# Design review of an antibody Fv against a HypC/HybG/HupF family chaperone

The target was a bacterial hydrogenase formation chaperone of the HypC/HybG/HupF family. The site lay mostly on its strands and adjoining loops, mixing charged side chains with aliphatic ones.

Target sequence: MCLGVPGRIVAIRDAARALAIVDMGGVRREVNILCILDDDRAAVDCVGDWVLVHVGFAMSRIDEGEARRTLALLAEMGEGTEDDS

Starting Fv: VH: DVQLQESGPSLVKPSQTLSLTCSVTGDSITSDGWSWIRKFPGNRLEYMGYVDFDGDTDYNPSLKSRISITRDTSKNQYYLDLNSVTTEDTATYYCANLIDGYWGQGTLVTVSA VL: DIVLTQSPATLSVTPGNSVSLSCRASQSVYGLLHWYQQKSHESPRLLIKFATQSASGIPSRFSGSGSGTDFTLSINSVETEDFGMYFCQQAYQGPYTFGGGTKLEIK

The predicted pose of the binder on its target:
């Protein structure tokens, strides 16, 4: 499955373990952000970034516009079966 | 917006269990993580522990097995139990969300015979 | 545990002057350091998060700088309402720890 849920990194839980707190639609969850780190960018530099989260992992960084479009798509997909707005 | 309020006894005898309640309004405790911090006489702050959004806990090793943090999601409350207290546990106890910087008013607990 | 050492322990200042408060970590916490103010009979108030970012509603006279092990809280043109205790807190590694505090008092 390639579809991720957008969330925004709001805090670092444990930088050595690459664990962050991500706000996904008002619910905060612990997320592993190792895959979006690189040599020039420490975990603290990722606070405020939007990410796509899948099964507890941040799969990629996305911009705010992309995040909003993805959230809108997820809301549309949920209207026929559940209320998720 | 989010408000936290500590409650519990202000006086506890040595060797007893100190039990405090934090009542949270403005957000569900299952949507975030919640901490207990205490401030000793002389202004030293100590992080005691944390209960996360799934109910898992993380405790300061300095408190070893004396500490327990639990929650009741139906009441939107979380709790501190500190066993076998001594006069060295006299402090002002705060509940807090350290991510957003929300703190309760604090409650002074004196441990004295 | 990461030890945070704050200096000076007490800082006396005349309102209108500027001051700097130091927090030094026993190991790098990168930029994961927060500053709190606590006035008498009040709860701690978050001033600066992530070393340099002002928390919501904090006057611009408060600013933070530093990274790694050396951090500074600066108060430009101290006001009478600013007297009280100031604490740093690291958010890099559990258990989170606080500095011993700096008392800011009127000269």

Binder residues carry the prefix H: for the heavy chain or L: for the light chain, and residues without a prefix belong to the target. Numbering runs sequentially along each chain. The site included Arg13, Asp14, Arg28, Arg29 and Glu30, along with Ala11, Ile12, Ala15, Ile21, Val44 and Val47.

Every structure and binding outcome here was predicted, and none was measured. Each candidate was compared with the template, the best design up to that point.

Candidate 1. What happened to predicted binding with H:Ser31Asp was that it stayed about level. This CDR-H1 residue made a backbone-to-backbone hydrogen bond with Arg28, which the aspartate kept while also resting against Val27. A main-chain bond can survive a new side chain, which probably explains the tolerance. The added contact brought no clear benefit, and the template kept its serine.

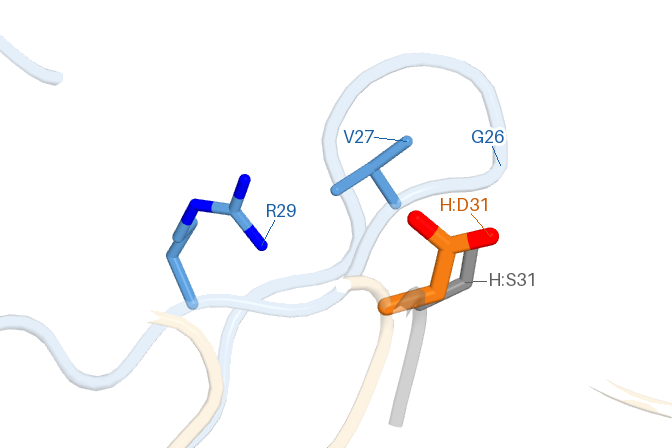
H:Ser31Asp is shown with the old side chain in gray, the new one in orange, and target residues Gly26, Val27 and Arg29 in blue. These views use one predicted model apiece and draw its polar contacts as dashes; the description keeps to bonds found in a majority of the models.

Candidate 2. L:Tyr96Leu likely made the Fv a looser binder than the template. The CDR-L3 tyrosine had formed a hydrogen bond with the backbone of Arg13. Leucine has neither a hydroxyl nor a ring, and losing them may have been the cost, although the candidate could not be placed reliably on the target. The change was dropped.

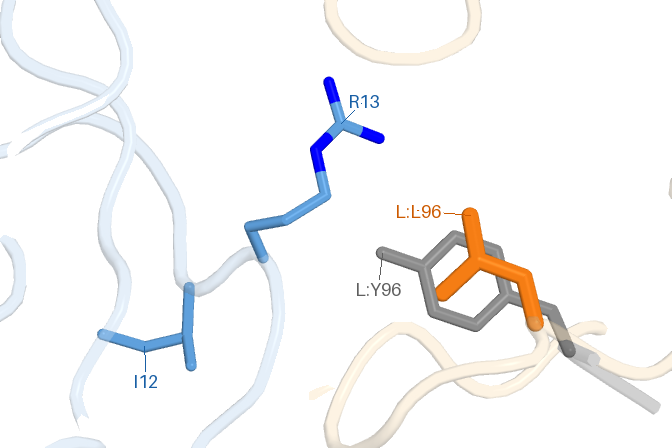
L:Tyr96Leu is shown beside Ile12 and Arg13.

Candidate 3. Put simply, H:Asp100Lys was predicted to make the Fv stick far less tightly. The aspartate in CDR-H3 had formed a salt bridge with Arg28, and no dependable binding arrangement emerged with lysine. Reversing the charge presumably removed that attraction and set two positive groups side by side. The aspartate stayed.

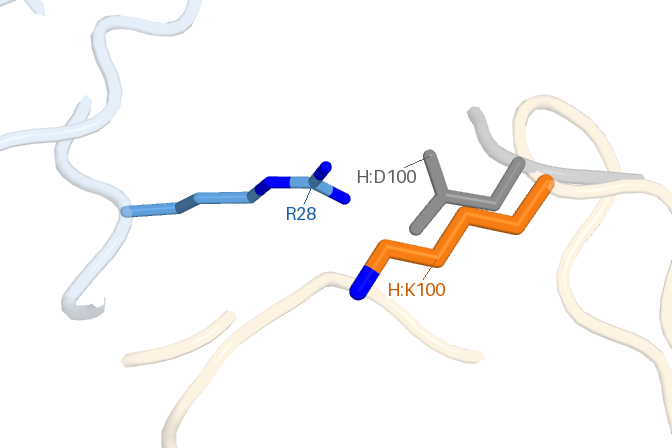
H:Asp100Lys is laid onto the template's pose near Arg28.

Candidate 4. With the template as the baseline, H:Ile99Met sharply lowered computed affinity. This CDR-H3 isoleucine had sat against Ala11 and Ile21, a nonpolar patch on the target's strands. Methionine is also hydrophobic, but it is longer and more flexible, so the patch may have needed isoleucine's compact, branched shape. The candidate's position on the target was uncertain, and it was set aside.

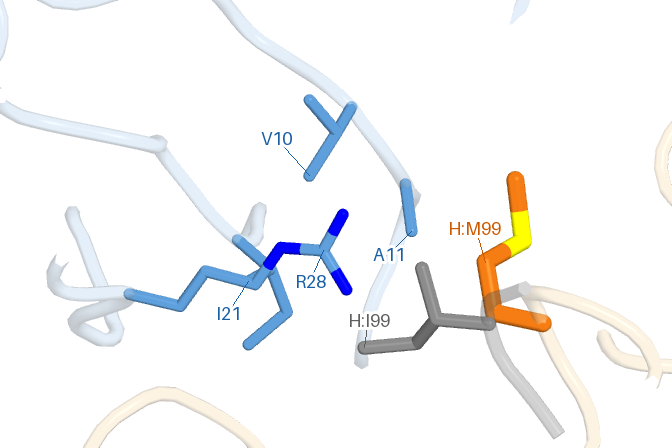
H:Ile99Met is overlaid on the template's pose among Val10, Ala11, Ile21 and Arg28.

Candidate 5. When H:Asp100Tyr was applied, modelled binding went down steeply. Tyrosine could not replace the salt bridge to Arg28, and the complex was too uncertain to show any substitute contact. A large loss with a neutral residue suggested that repulsion was not the whole explanation for lysine, though tyrosine's bulk could also have hurt. The template was unchanged.

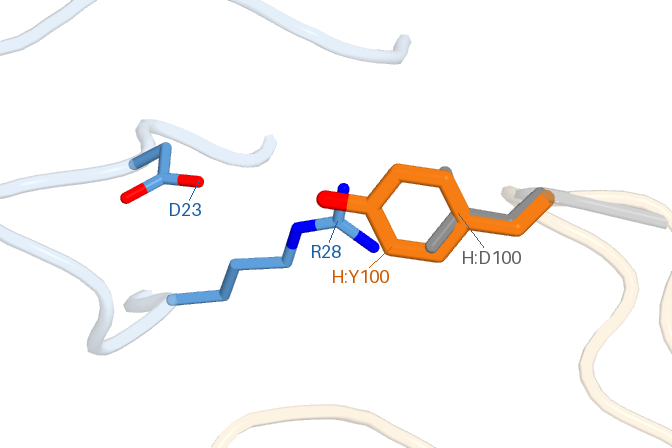
H:Asp100Tyr is placed on the template's pose with Asp23 and Arg28.

Candidate 6. What L:Ala91Trp did to predicted binding was to reduce it greatly. The alanine in CDR-L3 had only grazed Ile12, and the tryptophan candidate had no well-defined bound position. So light a contact need not mean spare room, and the large indole may simply not have fitted. Alanine was retained.

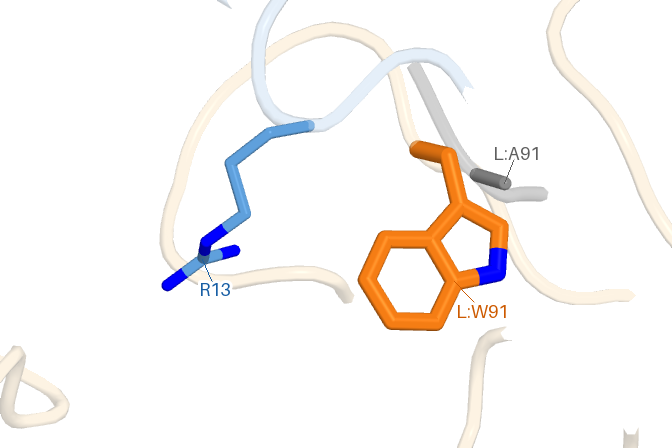
L:Ala91Trp is drawn with Arg13.

Candidate 7. H:Ile99Tyr likely made the Fv a much looser binder than the template. Isoleucine's fit against Ala11 and Ile21 gave way to an unreliable model of the complex. A flexible chain and a large ring had now both fared badly here, strengthening the inference that this patch selected for shape. Isoleucine stayed.

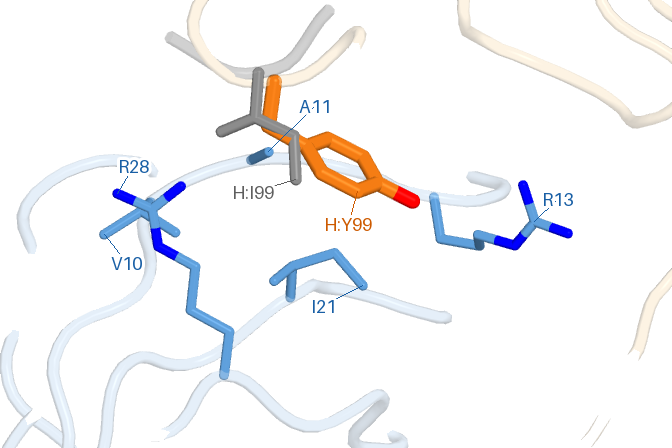
H:Ile99Tyr appears among Val10, Ala11, Arg13, Ile21 and Arg28.

Candidate 8. In plain terms, L:Tyr92Met was expected to make the Fv hold the target less tightly. The CDR-L3 tyrosine had lain against Ala15 in a target loop, and their backbones had shared a hydrogen bond. Methionine could in principle keep that bond, but its contacts could not be established. The flat ring may have helped hold the two loops together, and it was kept.

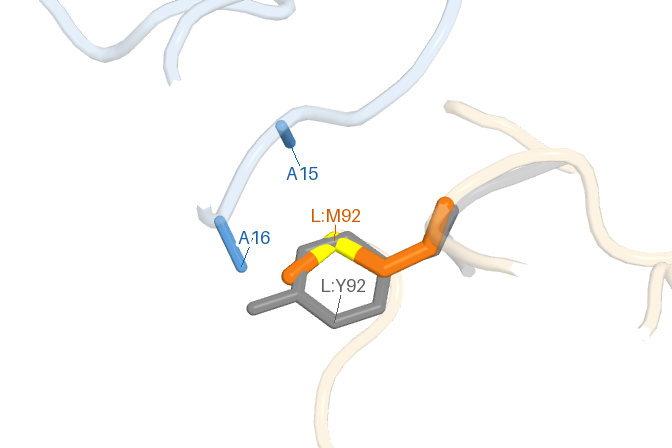
L:Tyr92Met is shown next to Ala15 and Ala16.

Candidate 9. Against the template, H:Asp100Asn greatly lowered predicted affinity. Asparagine is close to aspartate in size and shape but cannot form the salt bridge with Arg28, and it too left the binding arrangement unresolved. This was the clearest sign that the position needed the negative charge itself. The change was not adopted.

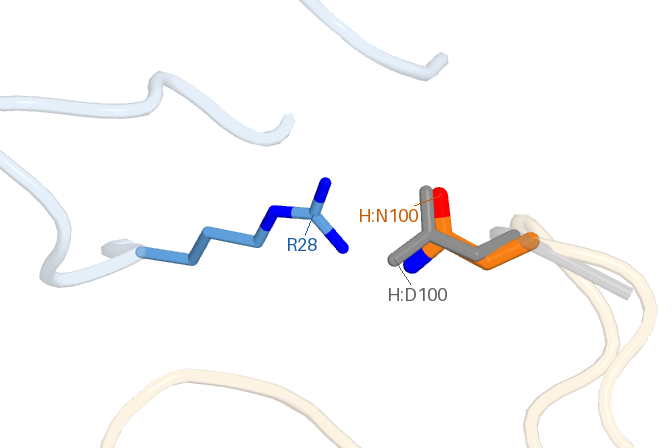
H:Asp100Asn is superimposed on the template's pose beside Arg28.

Candidate 10. Once L:Tyr92Thr was applied, computed binding went down. Tyrosine's packing and backbone bond with Ala15 could not be confirmed for threonine, whose complex was uncertain. A short polar residue had lost ground just as a long nonpolar one had, which pointed to a role for the broad aromatic surface. The starting design remained the template.

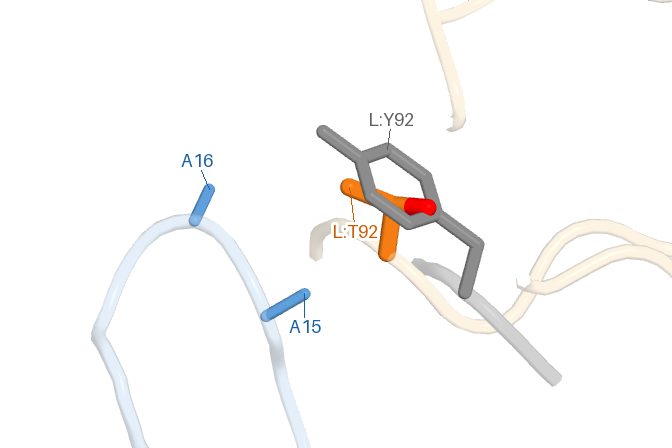
L:Tyr92Thr is drawn alongside Ala15 and Ala16.

Candidate 11. What happened to predicted binding with L:Gln93Met was that it rose. The CDR-L3 glutamine had made no consistent contact with the target, whereas methionine settled against Ala16, plausibly covering its methyl group with a nonpolar partner. Elsewhere, H:Phe53 lost its packing with Arg28 and Glu30, and L:Tyr96 lost its hydrogen bond to the Arg13 backbone. The gain came despite those losses, and this candidate became the template.

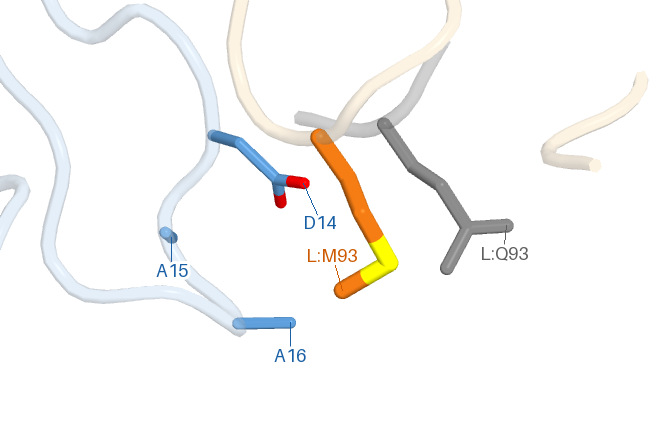
L:Gln93Met is shown with Asp14, Ala15 and Ala16.

Candidate 12. L:Tyr96Val likely made the Fv a far looser binder than the new template. There, the tyrosine had hydrogen-bonded to the backbone of Ile12 and leaned on Arg13. Valine has no side-chain group for that bond and was probably a poor substitute for the ring, though no trustworthy placement was obtained. Tyrosine was kept.

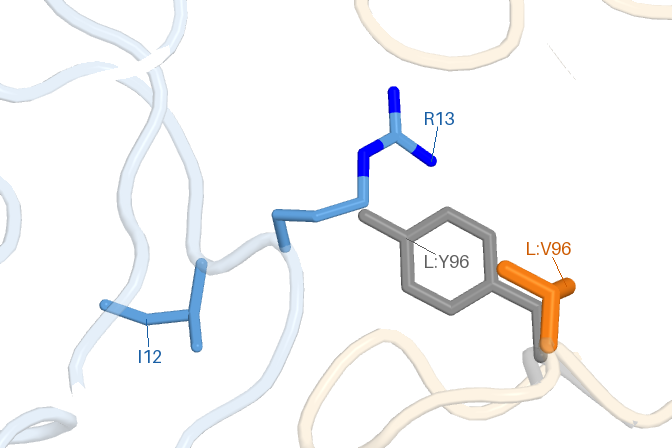
L:Tyr96Val is laid onto the template's pose by Ile12 and Arg13.

Candidate 13. Put simply, L:Gly94Arg was predicted to weaken the Fv's grip severely. The backbone of this CDR-L3 glycine had made a hydrogen bond to Asp14. Arginine might seem a natural partner for that acid, but it yielded no convincing complex. Its length, or its positive charge near Arg13 and Arg17, may have been the obstacle. The change was discarded.

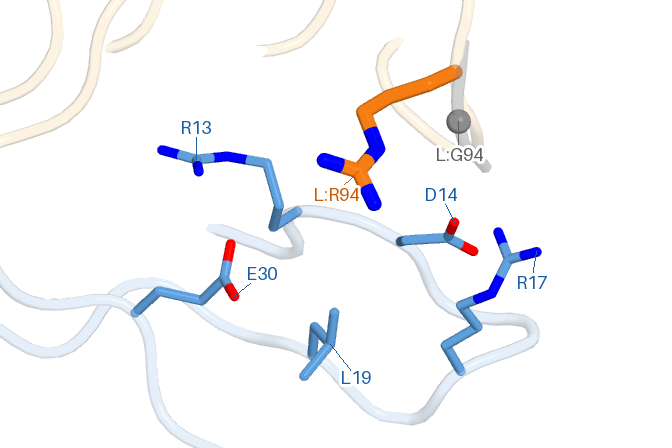
L:Gly94Arg appears with Arg13, Asp14, Arg17, Leu19 and Glu30.

Candidate 14. With the template as the baseline, L:Tyr30Leu lowered modelled affinity by a wide margin. The CDR-L1 tyrosine had rested on Val44, in a target helix, while the leucine candidate could not be positioned with confidence. Leucine would ordinarily suit a valine neighbor, so the contacts did not explain the loss. The template stood.

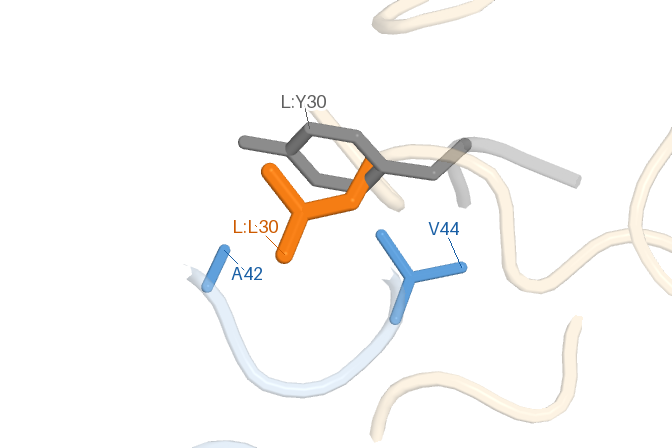
L:Tyr30Leu is shown near Ala42 and Val44.

Candidate 15. When L:Gly94Asn was applied, predicted binding went up. Glycine's backbone hydrogen bond to Asp14 was replaced by asparagine packing against the same residue, and L:Tyr30 gained contact with Ala42. Set beside the arginine result, this suggested room for a modest, neutral polar side chain along a charged stretch of the target. The change joined L:Gln93Met in the template.

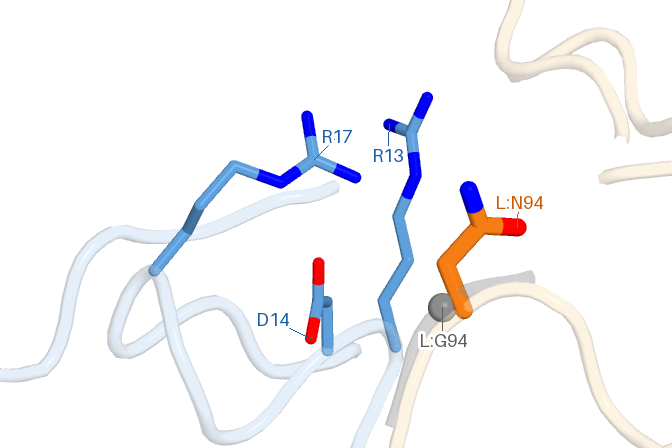
L:Gly94Asn is drawn with Arg13, Asp14 and Arg17.

Candidate 16. What H:Asp52His did to computed binding was to cut it sharply. The CDR-H2 aspartate had sat close to Glu30, an apparently unfavorable pairing of like charges, yet histidine left the bound arrangement in doubt. That contact did not account for the result. The ring may have been too bulky, or the acid may have suited the arginine-rich site as a whole. Aspartate stayed.

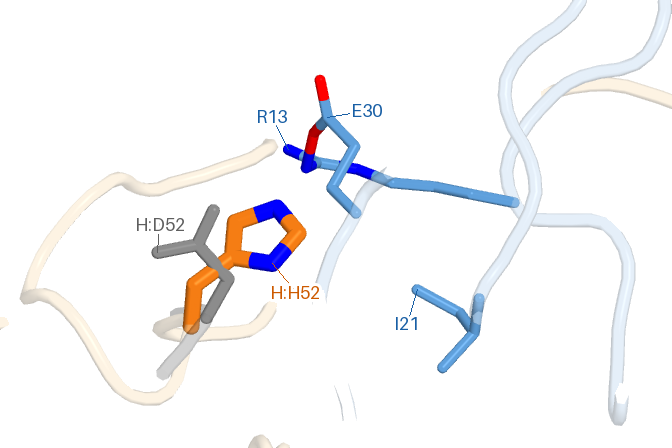
H:Asp52His is overlaid on the template's pose with Arg13, Ile21 and Glu30.

Candidate 17. L:Tyr96Met likely made the Fv a much looser binder than the template. Tyrosine had bonded to the Ile12 backbone and pressed against Arg13, whereas methionine made no lasting contact with the target. H:Ile99 also lost touch with Val10, as did L:Tyr30 with Ala42. Together with leucine and valine, this implied that hydrophobic bulk could not stand in for a ring bearing a hydroxyl. The change was rejected.

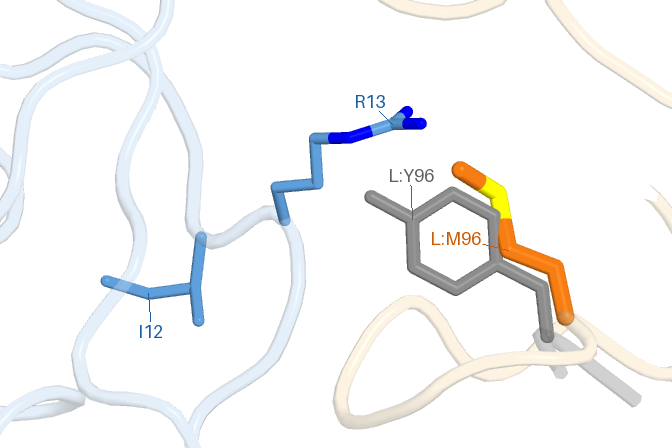
L:Tyr96Met is shown beside Ile12 and Arg13.

Candidate 18. In short, L:Tyr30Gly was predicted to make the Fv stick more tightly. Tyrosine had contacted Ala42 and Val44, while glycine only brushed Val44. However, L:Tyr92 now reached Val44, and H:Asp52 gained packing against Glu30. Removing the side chain may have given the loops room or flexibility to settle, which leucine would not have offered. The change was carried forward.

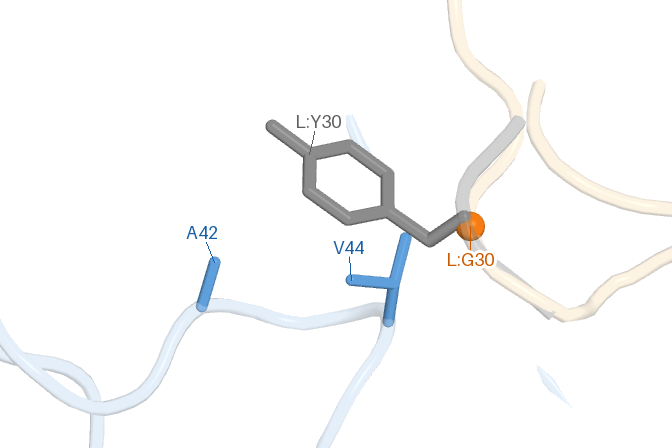
L:Tyr30Gly is drawn with Ala42 and Val44.

Candidate 18 was the best design overall and was predicted to bind far better than the starting Fv. It combined L:Tyr30Gly, L:Gln93Met and L:Gly94Asn with an unaltered heavy chain, and its interface was modelled with confidence.

Final Fv: VH: DVQLQESGPSLVKPSQTLSLTCSVTGDSITSDGWSWIRKFPGNRLEYMGYVDFDGDTDYNPSLKSRISITRDTSKNQYYLDLNSVTTEDTATYYCANLIDGYWGQGTLVTVSA VL: DIVLTQSPATLSVTPGNSVSLSCRASQSVGGLLHWYQQKSHESPRLLIKFATQSASGIPSRFSGSGSGTDFTLSINSVETEDFGMYFCQQAYMNPYTFGGGTKLEIK

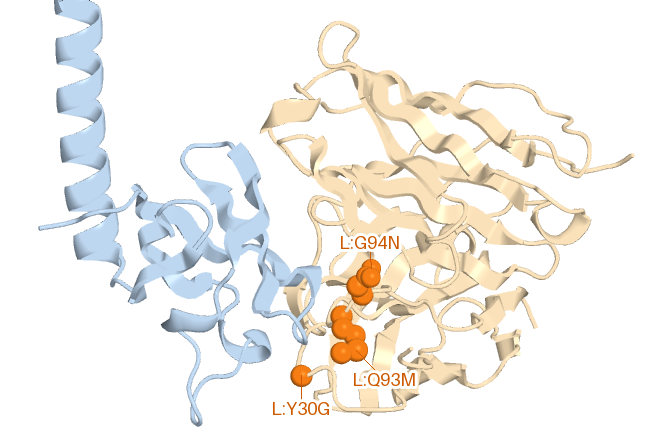
The whole final complex is shown with the target in pale blue, the binder in pale orange, and the side chains that differ from the start as orange spheres.

The predictions favored a binder that met the target's arginines with acids and its nonpolar patches with closely fitting side chains. The strongest preferences were for a negative charge at H:100 facing Arg28, isoleucine at H:99 against Ala11 and Ile21, and tyrosine at L:96 engaging Ile12 and Arg13. Tyrosine was also preferred at L:92, over Ala15, and aspartate outperformed histidine at H:52. In the final model, H:Asp32 formed a salt bridge with Arg28, H:Asp58 paired with Arg13 and Arg17, L:Leu32 covered Ile12 and Val44, and L:Phe50 met Val47, although none of these positions was varied.

The predicted gains came from the light-chain loops, with glycine at L:30, a nonpolar methionine at L:93 and a neutral asparagine at L:94 beside Asp14. The methionine's contact with Ala16 was not seen in the final interface, so its lasting role was less clear. The predictions argued against removing the charge at H:100, reshaping H:99, giving up the tyrosines at L:92 and L:96, or introducing leucine at L:30, a bulky ring at L:91 or a long positive side chain at L:94.